# Editing a nanobody against a MarR-type protein from Chloroflexota

## The starting interface

The target is a helix-turn-helix (HTH) MarR-type domain-containing protein from Chloroflexota, possibly shown here as a single domain. The binder is a 112-residue nanobody, numbered sequentially rather than by an antibody scheme.

Target sequence: MLMGNISRLHATRADQSLEAIGLFRGQAILLMLLSHQDGLTHSEIAEKLEISPAAATKVIKRMEALHYLQRRPDPADERISRVFLEEESWTVIRQIKNAFQQIDQILLTDLSPDEKDMLIKLLNKVYANLLEQPAGPPEIQPDL

Starting design: EVQLVESGGGLVQAGGSLRLSCVASGITLDGLDLAWYRQPPGNERDWVATIFYYFTFYADSVKGRFTVSRDNAKNTLYLQMNSLEPEDTATYYCWDQDNKIWGQGTLVTVSS

A model of the two together, with the target as the first chain:
Amino acid sequence: MLMGNISRLHATRADQSLEAIGLFRGQAILLMLLSHQDGLTHSEIAEKLEISPAAATKVIKRMEALHYLQRRPDPADERISRVFLEEESWTVIRQIKNAFQQIDQILLTDLSPDEKDMLIKLLNKVYANLLEQPAGPPEIQPDL
Amino acid sequence: EVQLVESGGGLVQAGGSLRLSCVASGITLDGLDLAWYRQPPGNERDWVATIFYYFTFYADSVKGRFTVSRDNAKNTLYLQMNSLEPEDTATYYCWDQDNKIWGQGTLVTVSS
Repeated sequence: MLMGNISRLHATRADQSLEAIGLFRGQAILLMLLSHQDGLTHSEIAEKLEISPAAATKVIKRMEALHYLQRRPDPADERISRVFLEEESWTVIRQIKNAFQQIDQILLTDLSPDEKDMLIKLLNKVYANLLEQPAGPPEIQPDL
Repeated sequence: EVQLVESGGGLVQAGGSLRLSCVASGITLDGLDLAWYRQPPGNERDWVATIFYYFTFYADSVKGRFTVSRDNAKNTLYLQMNSLEPEDTATYYCWDQDNKIWGQGTLVTVSS
């Protein structure tokens, strides 16, 4: 319950902060992805964003209309379209990073350095416990 | 002084696993845009994986086999490499995109 509510509130704050700079979360993720690997195809973007190819194309076209990215044909096969960042995107990429940094500052409000370290340690332990469960039919855990 | 120090490289047979670590000093990794790159012998440095908050991205060549993670309490970035192939042979570097800092690299050699 608590972890689920925290996750939802975090996502809501992220969406609000991105909306304030004119972006949806999928658009922000696309820009962050391209900042590390430019020249991706529509299919590669769809896969990495875990959305349909039609949805990826819609996001790409919208971002192109905003002048954040451009599409170019693949040099070896002009039927393939590859997506590249425009120069203007680096300013908004900084704004995206600042927005997430501000959300983290809210999350950690009134925590001492020792409390921040302990929280991170405990959360990493919880995360590791979930990862160590083998693949297979999910087992229903007792509620607390 | 800010330093990123990679470790965990070595010689491993194809199909094996390694976990690379990148320990930061002089800088806190929490909230940074962090990545792993690799440089195969005689080739350019290629992007491998990125972690930024809850977002992870992978190069197609490593998707499903490699996992990037961060332990903020230890100020350490990890790369878990499973099902290693000879094509994964490279020097692996951690990269702080926000501060433009490279690590020194750790060599991974995958033999057939």

Every complex described here is a model, and every binding outcome is a prediction, not a measurement.

The starting design sits against a mostly helical surface. Its CDR2 residues F52, F55 and F57 cover target I29, M32, L33 and F100, while binder Y53 reaches target F100 and D104. Binder D33, T50 and Q97 hydrogen-bond to target H36. Salt bridges link binder D33 and D98 to target K97, and framework D60 and K63 to target K48 and E47, respectively.

Each candidate is built on, and compared with, the incumbent, the best design so far.

## CDR2 and the hydrophobic patch

The first candidate is L29S/F55Y. Binder L29 has no steady target contact, and F55 rests on target I29 and F100. It ranks higher and becomes the incumbent. S29 also makes no steady contact, and Y55 keeps the old packing. The pose shifts, giving binder Y37 a hydrogen bond to the target H36 backbone and Y53 one to target H10, although T50 loses its bond to H36. The gain may reflect this reseating, which cannot be assigned to either edit.

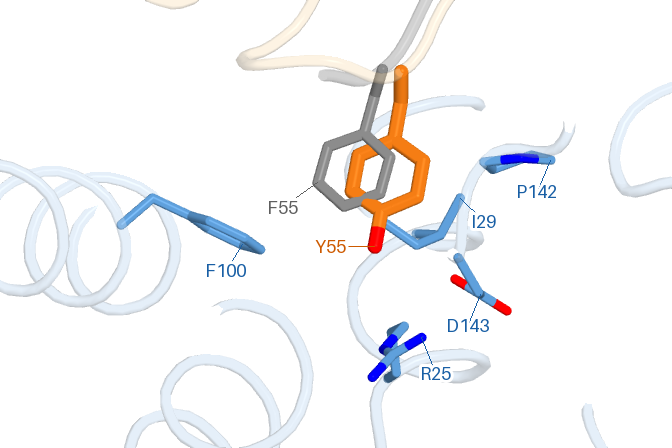
F55Y near target R25, I29 and F100, with the old side chain gray, the new one orange and target residues blue. Dashes in these pictures mark polar contacts in a single prediction; only those that persist from model to model count as bonds in the text.

F52W/Y55T alters two binder rings: F52 lies against target M32, I96, K97 and F100, and Y55 against I29 and F100. The candidate ranks lower. W52 keeps most of that packing but loses K97, and T55 has no steady contact. Threonine is probably too short to reach the patch, though the bulkier tryptophan may also cost something.

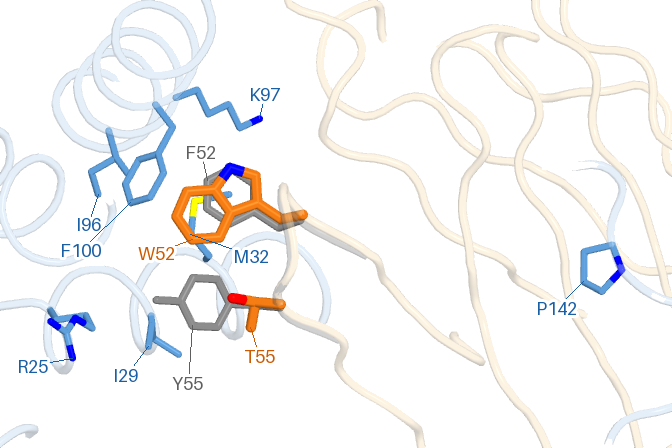
F52W and Y55T with target I29, M32, I96, K97 and F100.

F52M/F57E replaces the same binder F52 along with F57, which covers target I29 and L33. This pair ranks far lower, and the model finds no reliable pose. Losing both rings while bringing a charge to a nonpolar surface is a plausible cause.

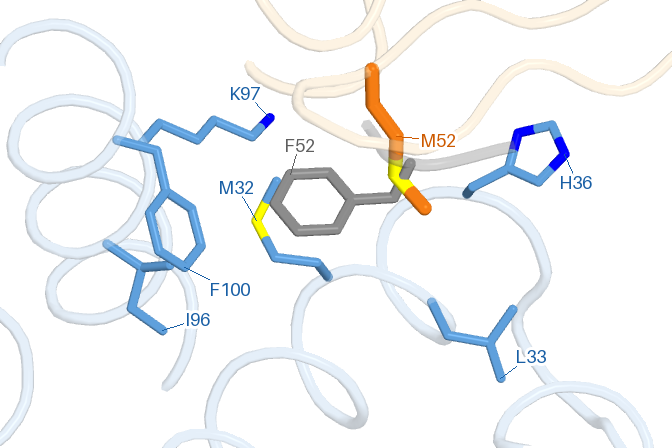
F52M with target M32, I96, K97 and F100.

In Y53W/F57Y, binder F57 changes together with Y53, which hydrogen-bonds to target H10 and D104 and packs against F100. The result ranks far lower. W53 keeps the D104 bond and extends to target A14 and I103, but loses the H10 bond. Y57 retains its packing and adds target K48. These contacts do not explain so large a drop.

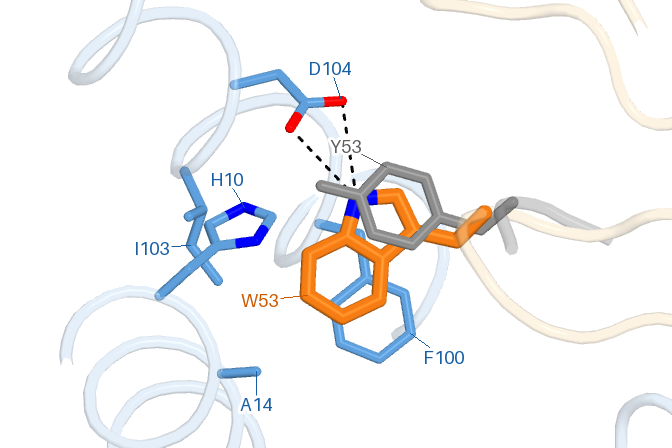
Y53W among target H10, A14, F100, I103 and D104.

## The surroundings of target K97 and H36

L32D/D98Y changes binder L32, which leans on target Q101, and D98, a salt-bridge partner of target K97. It ranks far lower, with no dependable placement of the binder. Moving the acid probably sacrifices both an ion pair and nonpolar packing.

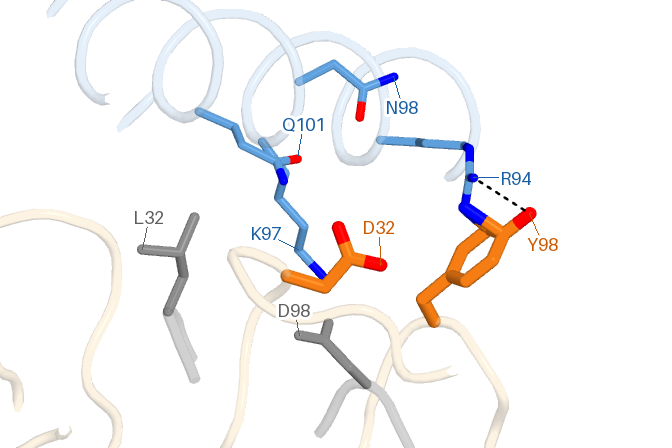
D98Y and L32D near target K97 and Q101.

Next comes T50L/Y55V, where binder T50 touches target H36 and Y55 covers I29 and F100. The candidate ranks lower. L50 still meets H36, but V55 makes no steady contact. As with threonine, a short branched side chain seems unable to stand in for the ring at 55.

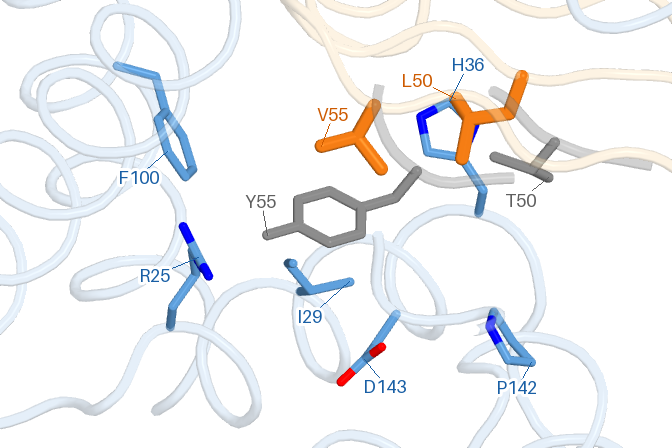
Y55V and T50L with target I29, H36 and F100.

T50H/F52Y enlarges binder T50, beside target H36, and adds a hydroxyl to F52, against target M32, I96, K97 and F100. It ranks far lower and yields no trustworthy pose. Crowding near H36 or a polar group in the hydrophobic patch could be responsible.

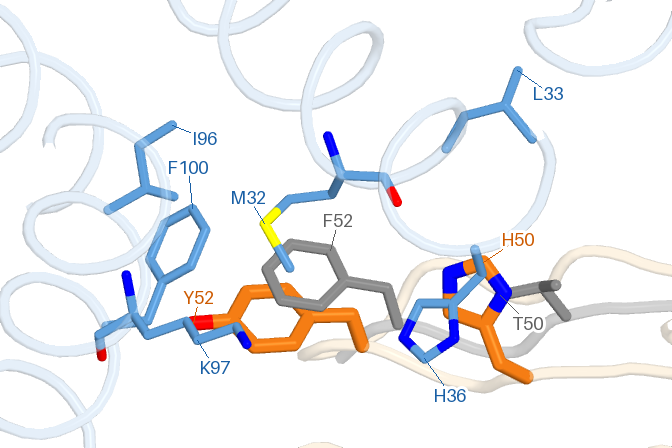
F52Y and T50H with target M32, H36, I96 and F100.

## The CDR2 tip and its neighbors

Y53K/Y55R puts positive charges in place of binder Y53, which bonds to target H10 and D104, and Y55, which lies on I29 and F100. The candidate ranks far lower, and its pose is uncertain. Although target D104 is acidic, flexible cations appear to be poor substitutes for the two rings around F100.

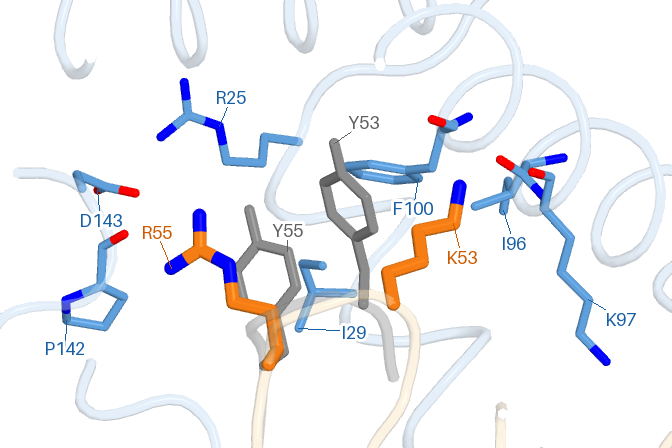
Y55R and Y53K, laid onto the incumbent's pose, near target R25, I29 and F100.

Y53S/Q97A shortens that same binder Y53 and also Q97, which packs on target H36 and hydrogen-bonds to the S35 backbone. This combination ranks lower. S53 retains only target F100, and A97 just grazes H36 and K97. Serine presumably cannot span the distance between H10 and D104, although both edits remove hydrogen bonds.

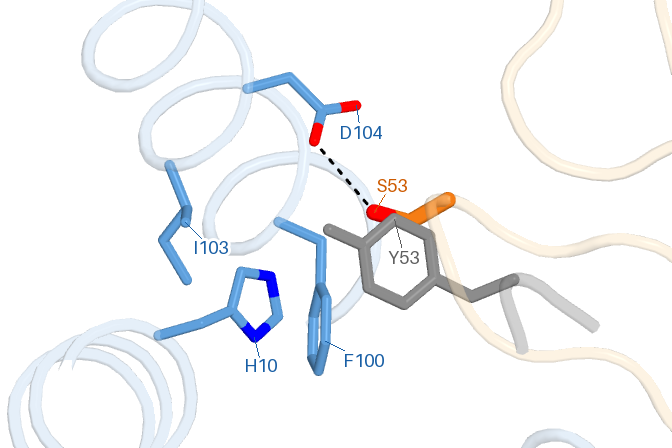
Y53S with target H10, F100 and D104.

In A35N/Y54H, binder A35 starts in faint contact with target H36, and Y54 rests on target H10. The pair ranks lower. H54 has no steady contact. N35 gains a hydrogen bond to H36, but binder Y37 loses its bond to that residue's backbone, so the new bond may merely rearrange an existing network.

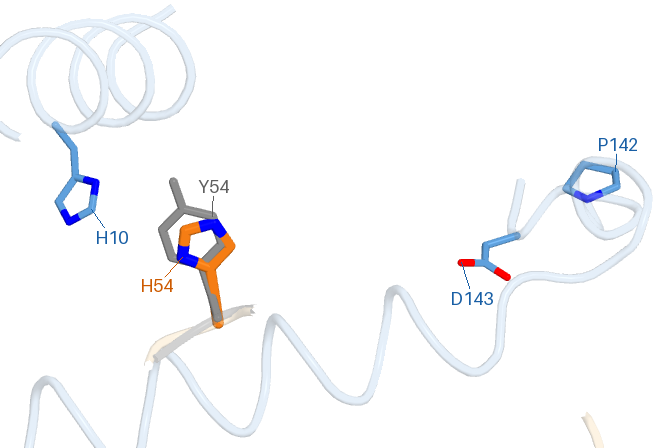
Y54H near target H10, P142 and D143.

## The CDR2 rings and the flanking loops

Y55L/D98I places aliphatic side chains at binder Y55, over target I29 and F100, and D98, paired with target K97. It ranks far lower, without a convincing pose. Both candidates that remove D98 have this result, which suggests that the salt bridge matters, though neither tests it alone.

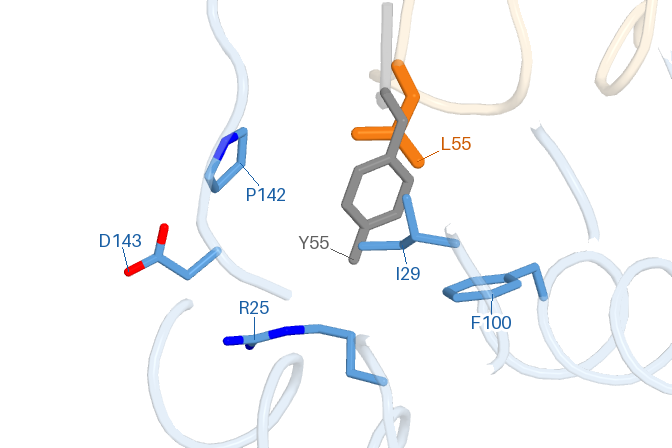
Y55L with target R25, I29 and F100.

L32N/F57M edits binder L32, against target Q101, and F57, against I29 and L33. The candidate ranks far lower. N32 hardly reaches Q101, M57 trades target I29 for M32, and binder Y53 loses target H10. The hydrophobic face may depend on shape as well as on nonpolar character.

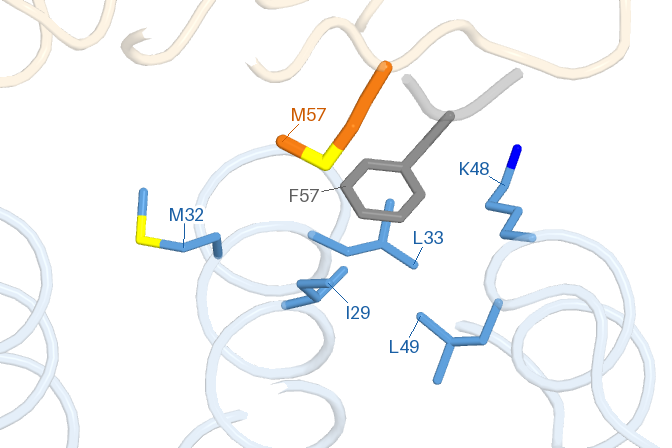
F57M with target I29, M32 and L33.

D30Y/Y54L replaces binder D30, which in the incumbent hydrogen-bonds to target Q101, and Y54, which sits on H10. It ranks lower. Y30 makes no steady contact, and L54 only brushes target H10 and P142. The likely cost is that contacts are surrendered with little in return.

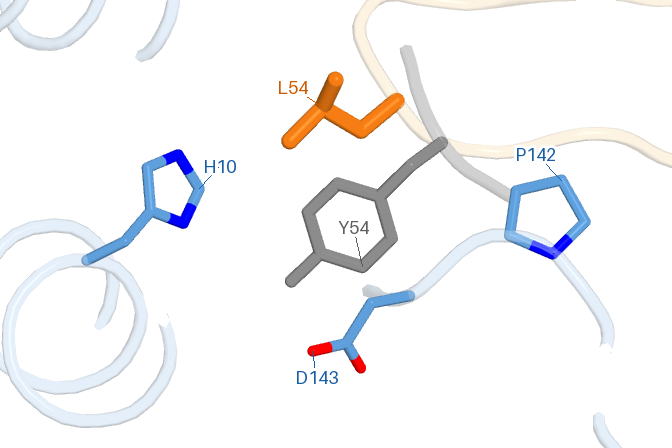
Y54L near target H10 and P142.

D33S/F57T changes binder D33, which hydrogen-bonds to target H36 and pairs with K97, and F57, on I29 and L33. This candidate ranks far lower, and no pose is well supported. It probably weakens the polar and hydrophobic parts of the interface at once.

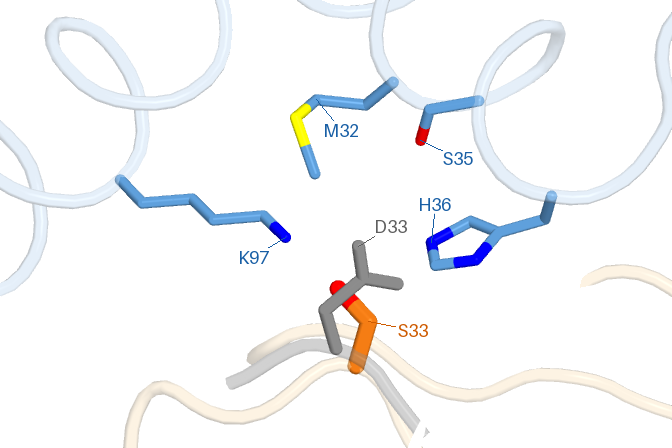
D33S with target H36 and K97.

## The rim of the interface

Y54D/T56Y alters binder Y54, on target H10, and T56, which has no steady contact. The candidate ranks higher and is the new incumbent. D54 only skims target P142, near the C-terminus, while Y56 packs against it. Binder Y55 gains a hydrogen bond to target R25, and Y37 and T50 each gain one to H36. Since histidine and leucine at 54 also give up packing on H10 yet appear in lower-ranked candidates, the new ring or these added bonds may be what compensates here.

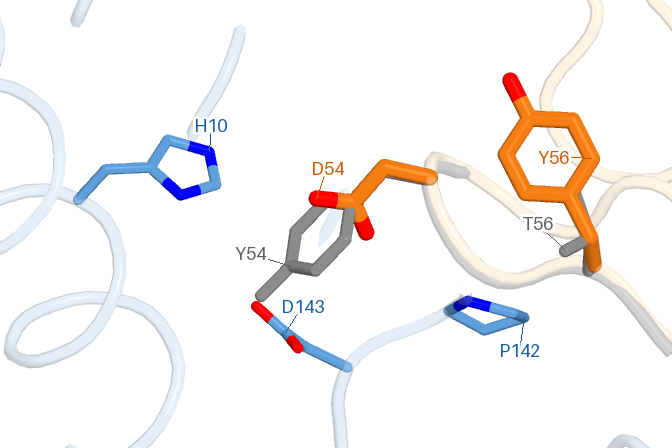
Y54D and T56Y near target H10, P142 and D143.

D30L/Q97A edits binder D30, now without a steady contact, and Q97, which hydrogen-bonds to target S35 and H36. It ranks higher and takes over as incumbent. L30 makes no steady contact, and A97 only lightly touches target H36 and K97, so the contacts leave the gain unexplained. Q97 is evidently dispensable in this setting, which points tentatively to Y53S as the liability in Y53S/Q97A.

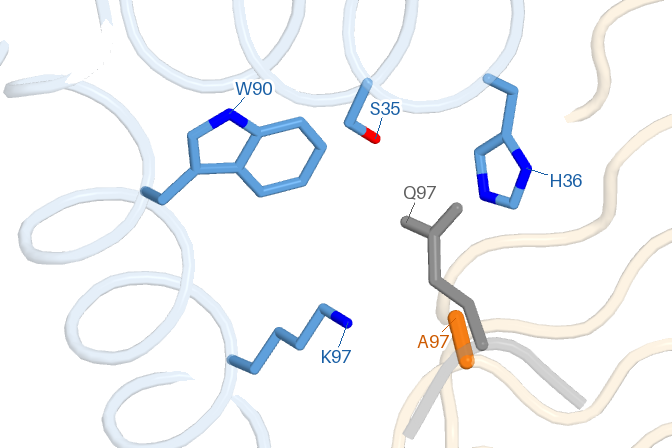
Q97A with target S35, H36 and K97.

## The complex as a whole

The best design overall carries L29S/D30L/Y54D/F55Y/T56Y/Q97A. It ranks far higher than the start, and its interface is predicted with confidence.

Final design: EVQLVESGGGLVQAGGSLRLSCVASGITSLGLDLAWYRQPPGNERDWVATIFYDYYFYADSVKGRFTVSRDNAKNTLYLQMNSLEPEDTATYYCWDADNKIWGQGTLVTVSS

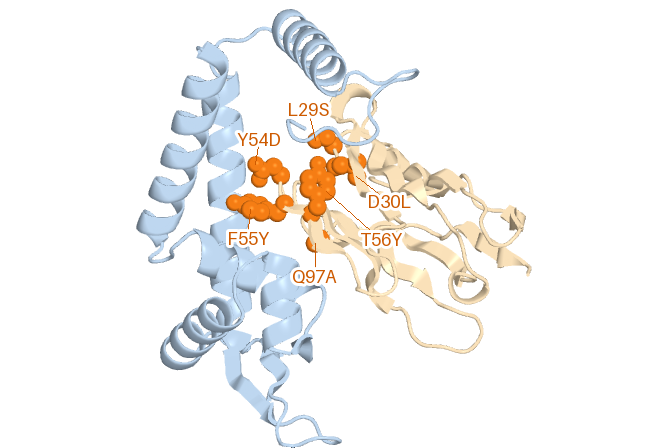
The final complex, with the target pale blue, the binder pale orange and side chains that differ from the start as orange spheres.

Because all edits come in pairs, preferences at single positions are inferences. The predictions favor an aromatic CDR2 face over target I29, M32, L33, I96 and F100. Phenylalanine suits binder positions 52 and 57, tyrosine at 53 bridges target H10 and D104, and tyrosine at 55 covers I29 while bonding to R25. Leucine at binder 32 packs on target F100 and Q101.

Beside this face, the models favor acids at binder 33 and 98 for target K97, with binder D33, Y37 and T50 hydrogen-bonding to target H36. Framework W47, D60 and K63, never edited, engage target H36, K48 and E47, respectively. Binder positions 29, 30, 54, 56 and 97 offer more freedom, depending on the accompanying edit.

The predictions argue against small, aliphatic or charged replacements for the rings at binder 52, 53, 55 and 57, and against enlarging those at 52, 53 and 57. They also disfavor bulkier residues at 50, polar ones at 32, and removing either acid that faces target K97.